# Nanobody mutations against an HTH asnC-type domain-containing protein

Target, an HTH asnC-type domain-containing protein from Pseudomonadota: MNDLDRTDLKILRELAQDGRLGWRELAERINLTLTPTLRRVRRLEEEGYIQGYAARLDEGRLAGRMIAFVSVTLASQAEDVISRFEEQIALAPEVMSCFLMTGDADYSLRVVVRDLDDYHQFLTRTLTRIPGVAHIKSSFALKSILQRNAPPL

Starting nanobody, numbered sequentially along the chain: QVQLQESGGGLVQAGSSLRLACAATGSIYSIFIFGWYRQAPGKQRGMVAIINSDGEAFYADSVKGRFTISRDNAKNTVYLQMNSLKPEDTATYYCHARVLTLRGGEFEAEHYWGQGTQVTVSS

Structure prediction before any mutation:
């Protein structure tokens, strides 16, 4: 059952586009006064539909324009091997996402680096030093076509 | 696609020296780590020495000061200089490498092992 009404969805759409939007301006866009607008926003935050606010950053200019998609297979499914891998990945700032996968590989990572030398250093310092990593397979994105910030609302 | 070939083993008297070599051949982009491991009959395979791509080496306590690992990146070859050999150094010595290959625009990194070379140290 969905607890969100049309006004709640409109708030989410507006804030997904501009998280710095003032509450007065938001109220105008959703055809409410300030107090009911603020109450709805607080409820959306308290219930976890809004998990926070952050700047959107130009990843390519700040971190690098080379994106690697990395498949990792572990030597075993022992809990200590899994935990160590996941702990080490969390410490690596180049790793923008890490998913446990169905299929042939155990994990899929999105890694952002400046160039191929930088990627080789990431492999050297981080990924190949994690005990229990049996196989790593990497391919590079040639072009970024689409990257959404918000789900369909 | 990558093969590791050890050489330099043999039978020697205690106190002697031997130099092991291991050459990696095949589709190699780079080698992250080379290592030497050994296994005596009835025992588990144990690390002897490893060397990272930047030249940093680590040794088992039982061989520190007597063995030196080195690598020649141009030849994709790792060496183990074994001095002051003792009968307890008797084992099959295995070359290990973590190798990066590039095929069809994809990098793959895997572990490779050699066939092993016998070192026997008589008293």
């Amino acid at each position: 059952m969905n607890d969100l009404d049309r006004t709640d969805l409109k708030i989410l759409r507006e804030l997904a586009q501009d998280g710095r939007l003032g509450w007065r301006e938001l109220a105008e866009r959703i055809n409410l006064t300030l107090t009911p607008t603020l109450r709805r926003v607080r409820r959306l935050e308290e219930e976890g539909y809004i998990q926070g606010y952050a700047a959107r950053l130009d990843e390519g200019r700040l971190a690098g324009r080379m994106i690697a998609f990395v498949s990792v297979t572990l030597a075993s499914q022992a809990e200590d091997v899994i935990s160590r891998f996941e702990e080490q990945i969390a410490l690596a700032p180049e790793v923008m996402s890490c998913f446990l996968m169905t299929g042939d590989a155990d994990y899929s990572l999105r890694v952002v680096v400046r160039d191929l030398d930088d990627y080789h250093q990431f492999l050297t310092r981080t990924l190949t030093r994690i005990p229990g990593v049996a196989h790593i397979k990497s391919s590079f994105a040639l072009k970024s076509i689409l990257q959404r910030n918000a789900p369909p609302l | 696609q990558v093969q590791l070939q050890e050489s330099g083993g043999g039978l020697v008297q205690a106190g002697s020296s031997l130099r092991l070599a291991c050459a990696a051949t095949g589709s190699i982009y780079s080698i992250f780590i080379f290592g030497w491991y050994r296994q005596a009959p009835g025992k588990q395979r144990g690390m002897v020495a490893i060397i990272n791509s930047d030249g940093e080496a680590f040794y088992a306590d039982s061989v520190k000061g007597r063995f030196t690992i080195s690598r020649d990146n141009a030849k994709n070859t790792v060496y183990l200089q074994m001095n002051s050999l003792k009968p307890e150094d008797t084992a099959t010595y295995y070359c290990h490498a973590r190798v990066l290959t590039l095929r069809g625009g994809e990098f793959e990194a895997e572990h490779y092992w050699g066939q092993g070379t016998q070192v026997t140290v008589s008293s």

All structures and binding outcomes described here were computed predictions, not measurements.

## Mutant 1: F107D+A109S

With F107D+A109S in the binder's CDR3, predicted affinity fell sharply. Binder F107 had rested against target L116 and F140, and binder A109 against target I136. Their backbones had hydrogen-bonded to those of target S138 and I136, as paired strands do. The mutant could not be placed reliably on the target. Putting polar groups on a hydrophobic surface was a plausible cause, though the two mutations were not separated. The starting design remained the parent sequence.

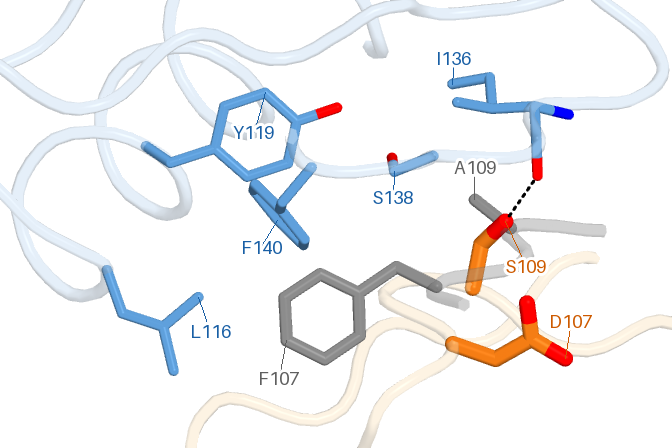
F107D+A109S with target L116, Y119, I136, S138 and F140, showing old side chains in gray, new ones in orange and target residues in blue. Only one of the repeated predictions is pictured each time, with dashes for its possible hydrogen bonds; the text counts only contacts that most of the models share.

## Mutant 2: L100V

The CDR3 mutation L100V was computed to be unfavorable. The leucine had touched L123 on a target helix, and with valine no dependable binding arrangement emerged. Valine is also hydrophobic but is shorter and branches closer to the backbone, so it may have lacked the reach. L100 was retained.

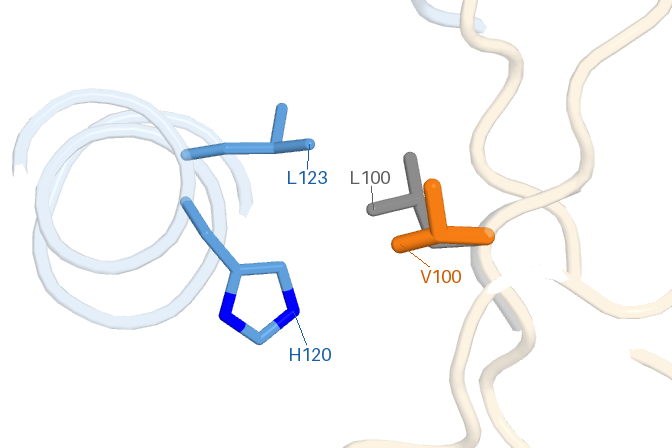
L100V beside target H120 and L123.

## Mutant 3: N52Y

Predicted affinity rose with N52Y in CDR2. The asparagine had only grazed target R129, whereas the tyrosine lay against it, and binder E56 gained a salt bridge to the same arginine. An aromatic ring offers arginine a broad surface, which may have helped hold it near the acidic side chain. N52Y was carried into the parent sequence.

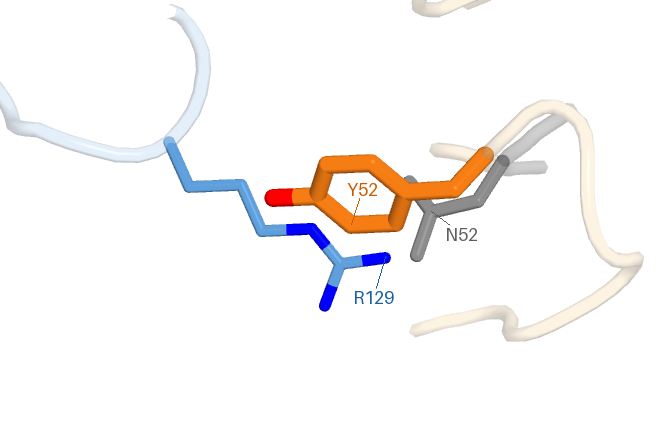
N52Y next to target R129.

## Mutant 4: F107Y

F107Y in CDR3 gave a predicted loss. The phenylalanine had contacted target L116 and F140, but the tyrosine complex was too uncertain to read. Since the only addition was a hydroxyl at the ring tip, a polar group may have been poorly accommodated among those nonpolar side chains. The mutation was dropped.

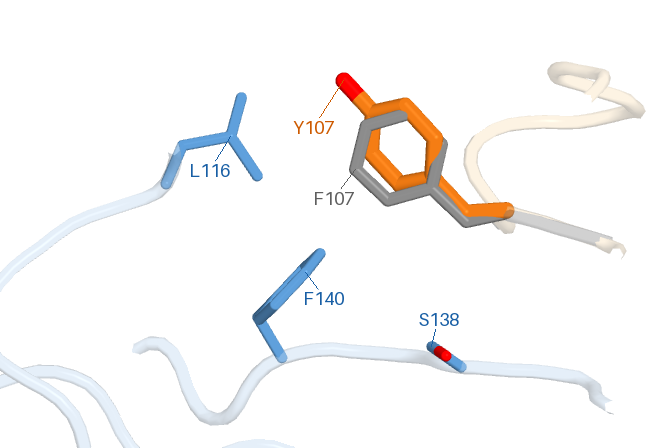
F107Y with target L116, S138 and F140.

## Mutant 5: F32L+E106F

Combining F32L in CDR1 with E106F in CDR3 left predicted affinity about the same. Leucine kept the phenylalanine's contacts with target H120 and L123 but lost those with T124 and T128. At binder position 106, phenylalanine gave up the salt bridge to target K137, while still lying along that lysine and also touching target S139. The mutations may each have been neutral, or may have offset one another. Neither was kept.

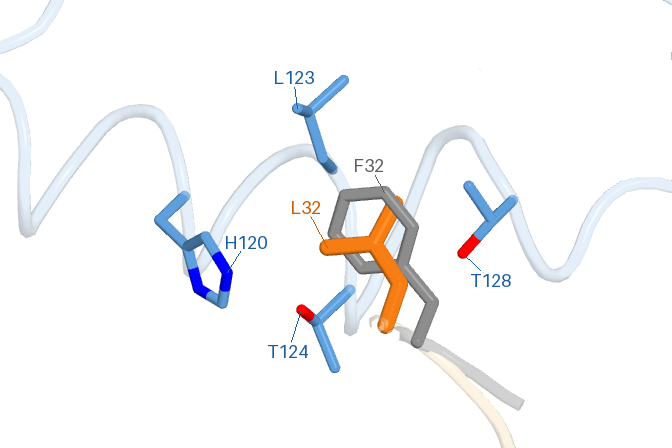
F32L with target H120, L123, T124 and T128.

## Mutant 6: F32Y

The F32Y mutant was expected to be a much weaker binder. Binder F32 had nestled among target H120, L123, T124 and T128, and no convincing complex was obtained with tyrosine. This helical surface may have offered the added hydroxyl too little room or no suitable hydrogen-bond partner. The parent sequence stayed as it was.

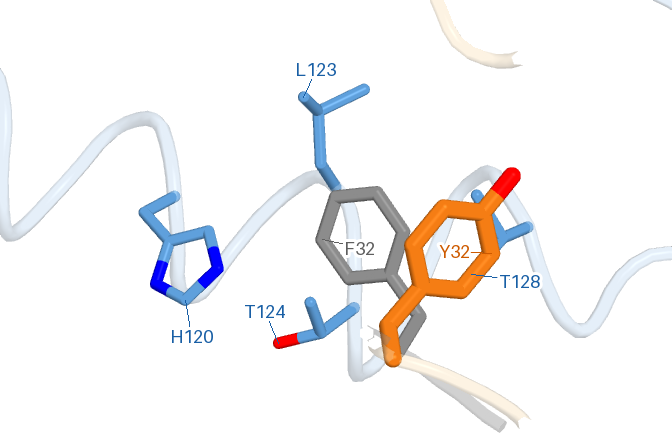
F32Y among target H120, L123, T124 and T128.

## Mutant 7: S30D+F32Y

Predicted affinity was far lower for the CDR1 pair S30D+F32Y. Binder S30 had touched and hydrogen-bonded to target H120, which binder F32 also contacted. The mutant's position on the target was unresolved. F32Y alone had already produced a large predicted loss, so the result showed only that aspartate did not rescue it. Both mutations were discarded.

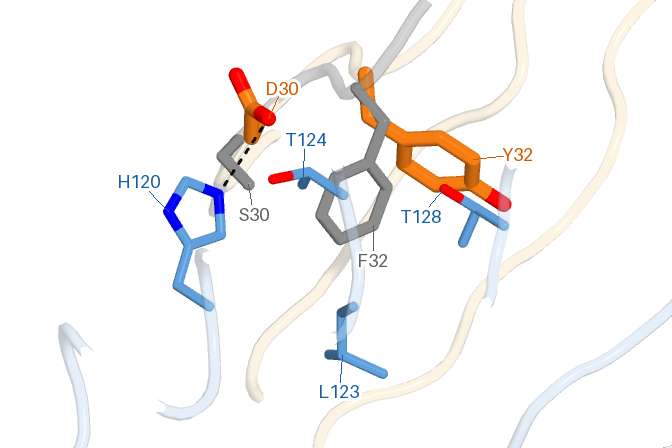
S30D+F32Y with target H120, L123, T124 and T128.

## Mutant 8: S30L

S30L in CDR1 brought a large predicted loss. Leucine removed the hydroxyl that had been available to bond with target H120 and added nonpolar bulk, and the mutant had no reliable fit to the target. Either change could have mattered at a position that appeared to suit a small polar residue. S30 was retained.

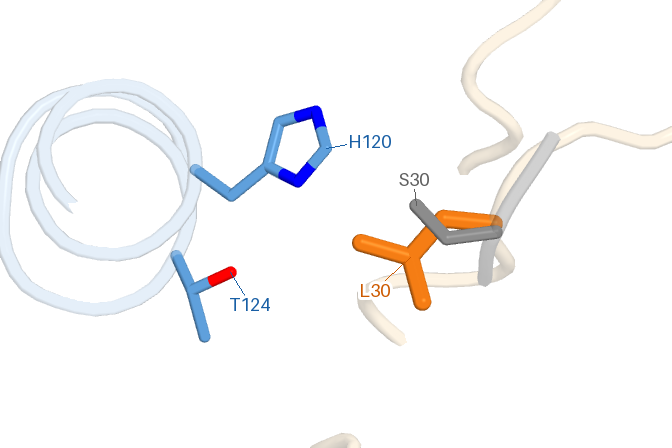
S30L near target H120 and T124.

## Mutant 9: F107W+E108Y

With F107W+E108Y in CDR3, predicted affinity rose sharply. Tryptophan preserved the contacts with target L116 and F140 and the backbone hydrogen bond to target S138, and extended to target Y119, H120 and L123. Binder Y108 lay against target K137, as the glutamate had.

Nearby, binder R98 picked up contact with target T128, and binder E106 a hydrogen bond to target S139. Binder S30 and L100 no longer packed against target H120 and L123, respectively, and binder E110 lost its hydrogen bond to target H135. The larger indole probably filled the space between the target's helix and strand more completely, although this mutant alone could not divide the credit. Both mutations entered the parent sequence.

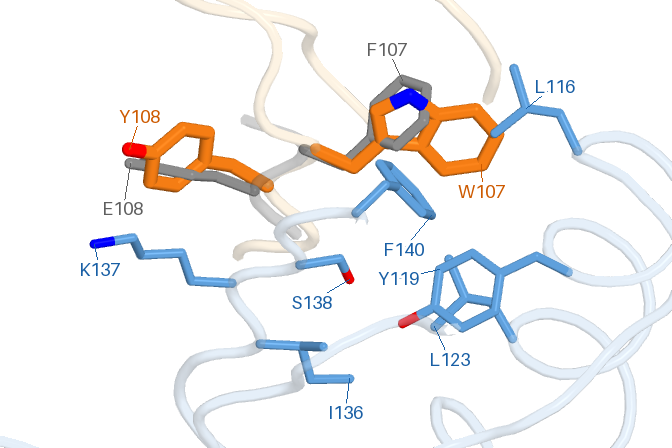
F107W+E108Y with target L116, Y119, L123, I136, K137, S138 and F140.

## Mutant 10: R98M

R98M in CDR3 was computed to be favorable. Methionine stayed against target T128 but gave up the arginine's hydrogen bond to the backbone of target V133. Along the strand, binder E106 gained packing with target S139, binder Y108 reached target H135, and binder E110 recovered its hydrogen bond to that histidine. A flexible, uncharged side chain may have been easier to bury here, letting its neighbors settle. R98M was carried forward.

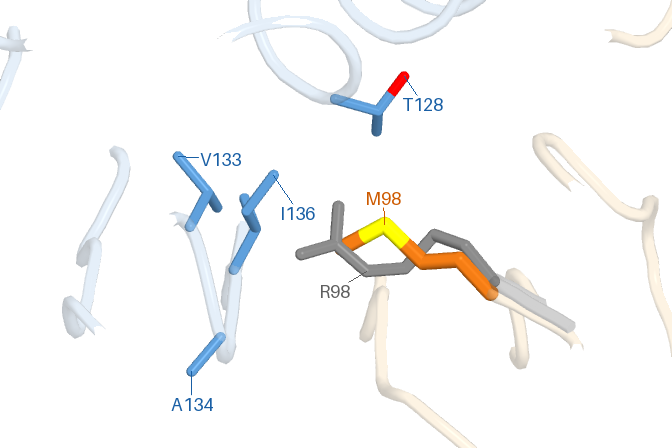
R98M with target T128, V133, A134 and I136.

## Mutant 11: Y52V+Y108R

Y52V+Y108R, spanning CDR2 and CDR3, lowered predicted affinity greatly. Binder Y52 had leaned on target R129, and binder Y108 on target H135 and K137. No trustworthy complex was available to show the new contacts. Valine offered less surface than the ring, and arginine would have brought positive charge toward a lysine, so either could have contributed. The parent sequence kept both tyrosines.

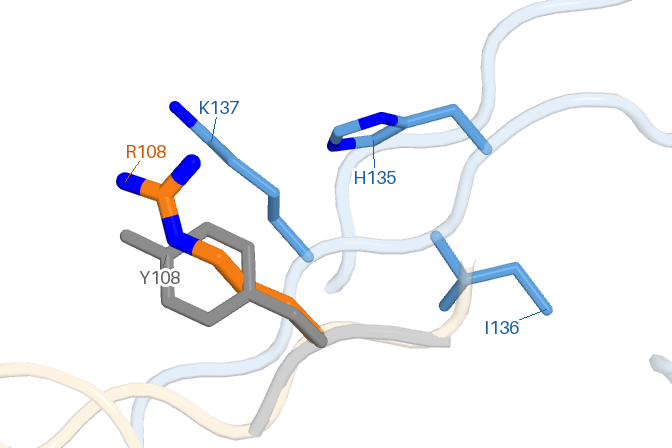
Y108R with target H135, I136 and K137.

## Mutant 12: W107F+E110Y

The CDR3 mutant W107F+E110Y was expected to be a weaker binder. Phenylalanine still met target L116, Y119 and F140 and kept the backbone bond to target S138, but fell short of target H120 and L123. Binder Y110 touched target H135 without the glutamate's hydrogen bond. Binder L100 regained target L123, while binder Y108 lost target H135. The smaller ring, the missing hydrogen bond or both could have explained the predicted loss, and neither mutation was adopted.

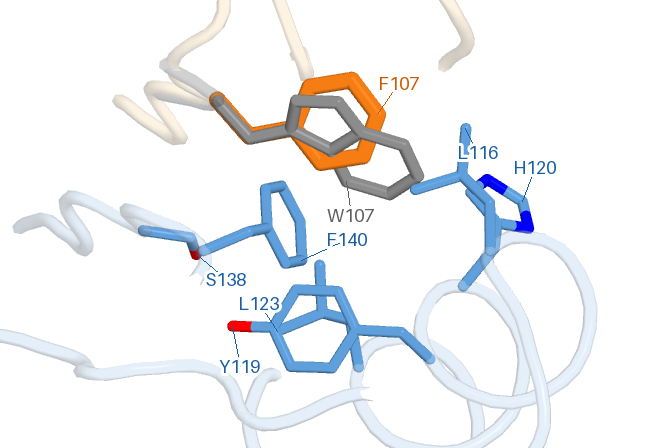
W107F with target L116, Y119, H120, L123, S138 and F140.

## Mutant 13: L100V+W107L

Predicted affinity fell steeply with L100V+W107L in CDR3. Binder L107 kept the backbone bond to target S138 and contact with target F140, but lost the helix residues L116, Y119, H120 and L123. Binder L100 had only brushed target H120, and valine made no lasting contact. Binder Y29 newly met target L116. Losing the indole's coverage seemed the likelier main cause, though L100V had been unfavorable by itself in the starting design. The pair was set aside.

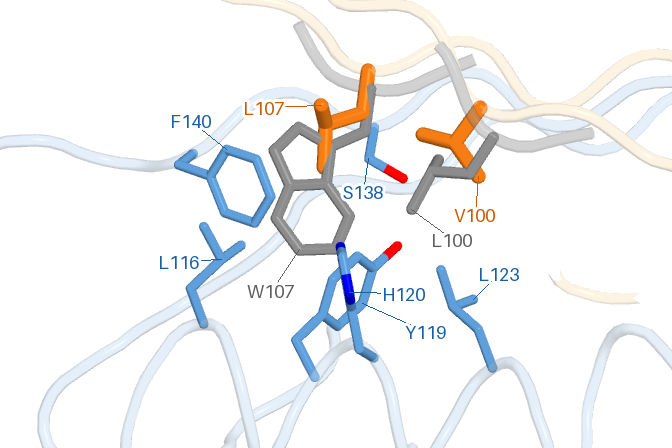
L100V+W107L with target L116, Y119, H120, L123, S138 and F140.

## Mutant 14: F32S

F32S in CDR1 resulted in a predicted loss. Serine touched target T124 and hydrogen-bonded to target T128, but lacked the ring's contacts with target H120 and L123. Binder L100 came back into contact with the latter. The new polar bond apparently did not make up for the lost nonpolar surface, and F32 was kept.

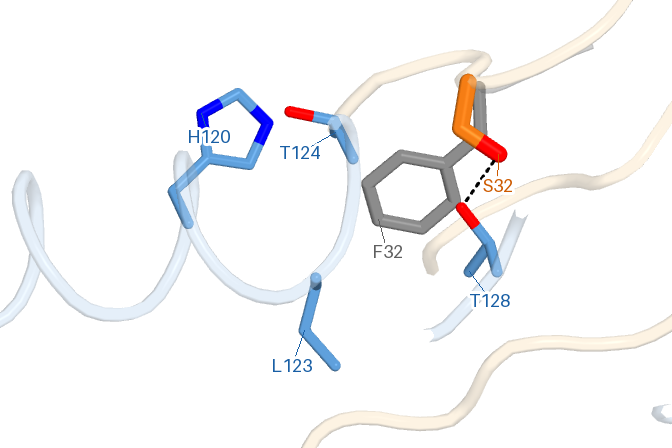
F32S beside target H120, L123, T124 and T128.

## Mutant 15: S30Y

S30Y was computed to be strongly unfavorable. Tyrosine rested against target H120 in place of the serine's hydrogen bond, and its CDR1 neighbor Y29 lost contact with that histidine. Together with S30L, this suggested that a bulky residue here both sacrificed a useful bond and disturbed the fit of the loop. The parent sequence was unchanged.

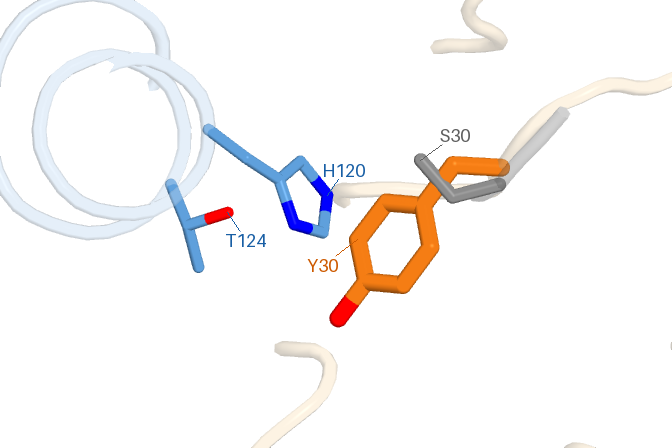
S30Y near target H120 and T124.

## Mutant 16: Y108S

Predicted affinity was lower with Y108S in CDR3. The tyrosine had spanned target H135 and K137, whereas serine only hydrogen-bonded to the histidine. Binder E106 also lost its hydrogen bond and packing with target S139, and binder E110 its hydrogen bond to target H135. This single mutation indicated that Y108 itself contributed, perhaps by steadying its neighbors along the strand, and the tyrosine stayed.

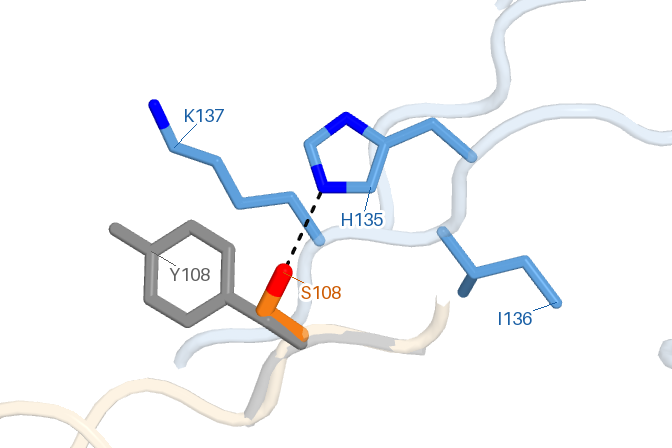
Y108S with target H135, I136 and K137.

## Mutant 17: E56A+Y108R

E56A+Y108R produced a large predicted loss. In CDR2, alanine removed the glutamate's salt bridge to target R129 and made no persistent contact. In CDR3, arginine lost the tyrosine's contact with target H135 and lay against target K137, bringing like charges together. Binder E106 also stopped packing against target S139. Both mutations plausibly worsened the charge match, but their shares were not isolated. Neither was carried forward.

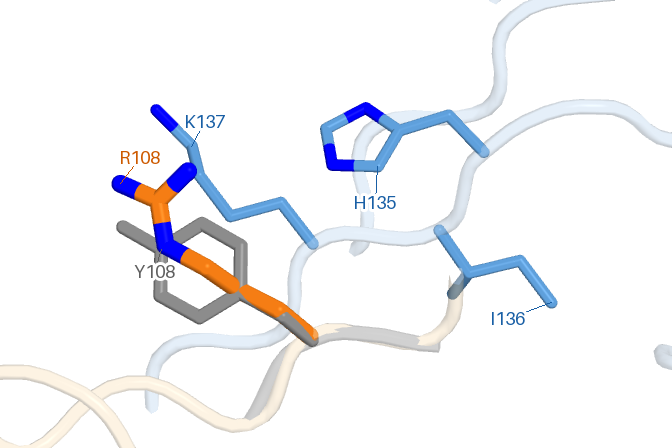
Y108R beside target H135, I136 and K137.

## Final design: N52Y+R98M+F107W+E108Y

The best design was mutant 10. Its predicted affinity was far higher than that of the starting nanobody, and its interface was modelled with confidence.

Final sequence: QVQLQESGGGLVQAGSSLRLACAATGSIYSIFIFGWYRQAPGKQRGMVAIIYSDGEAFYADSVKGRFTISRDNAKNTVYLQMNSLKPEDTATYYCHAMVLTLRGGEWYAEHYWGQGTQVTVSS

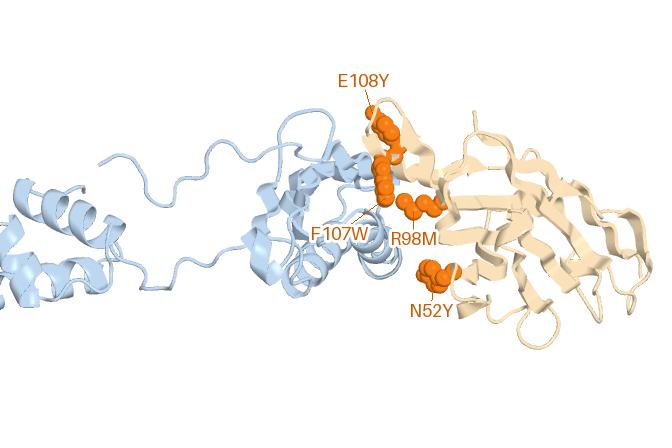
The whole final complex, with the target in pale blue, the binder in pale orange and side chains that differ from the start as orange spheres.

## What the predictions favored for this target

The predictions favored a CDR3 running alongside the target's strand, with binder positions 107 and 109 making backbone hydrogen bonds to target S138 and I136. The best designs had tryptophan at 107, bridging target F140 and the helix from L116 to L123, and tyrosine at 108, covering target H135 and K137. Methionine was preferred to arginine at binder position 98, against target T128. Binder E106 and E110 supplied polar contacts along the strand, although neither was tested alone, and E106 was replaced in one double mutant without a net predicted cost.

On the helical surface, the favored binder residues were a small hydrogen-bonding serine at 30, facing target H120, and a nonpolar side chain at 32. Phenylalanine served there, and leucine was tolerated alongside E106F. Target R129 was best matched by an aromatic ring and nearby acids, supplied by binder Y52 and by salt bridges from D54 and E56.

The predictions argued against bulk at binder position 30, tyrosine or serine at 32, tyrosine at 107, serine at 108 and, at least in the starting design, valine at 100. With the weaker evidence of paired mutations, they also discouraged smaller or charged residues at 107, positive charge facing target K137, and removal of the aromatic or acidic partners of target R129.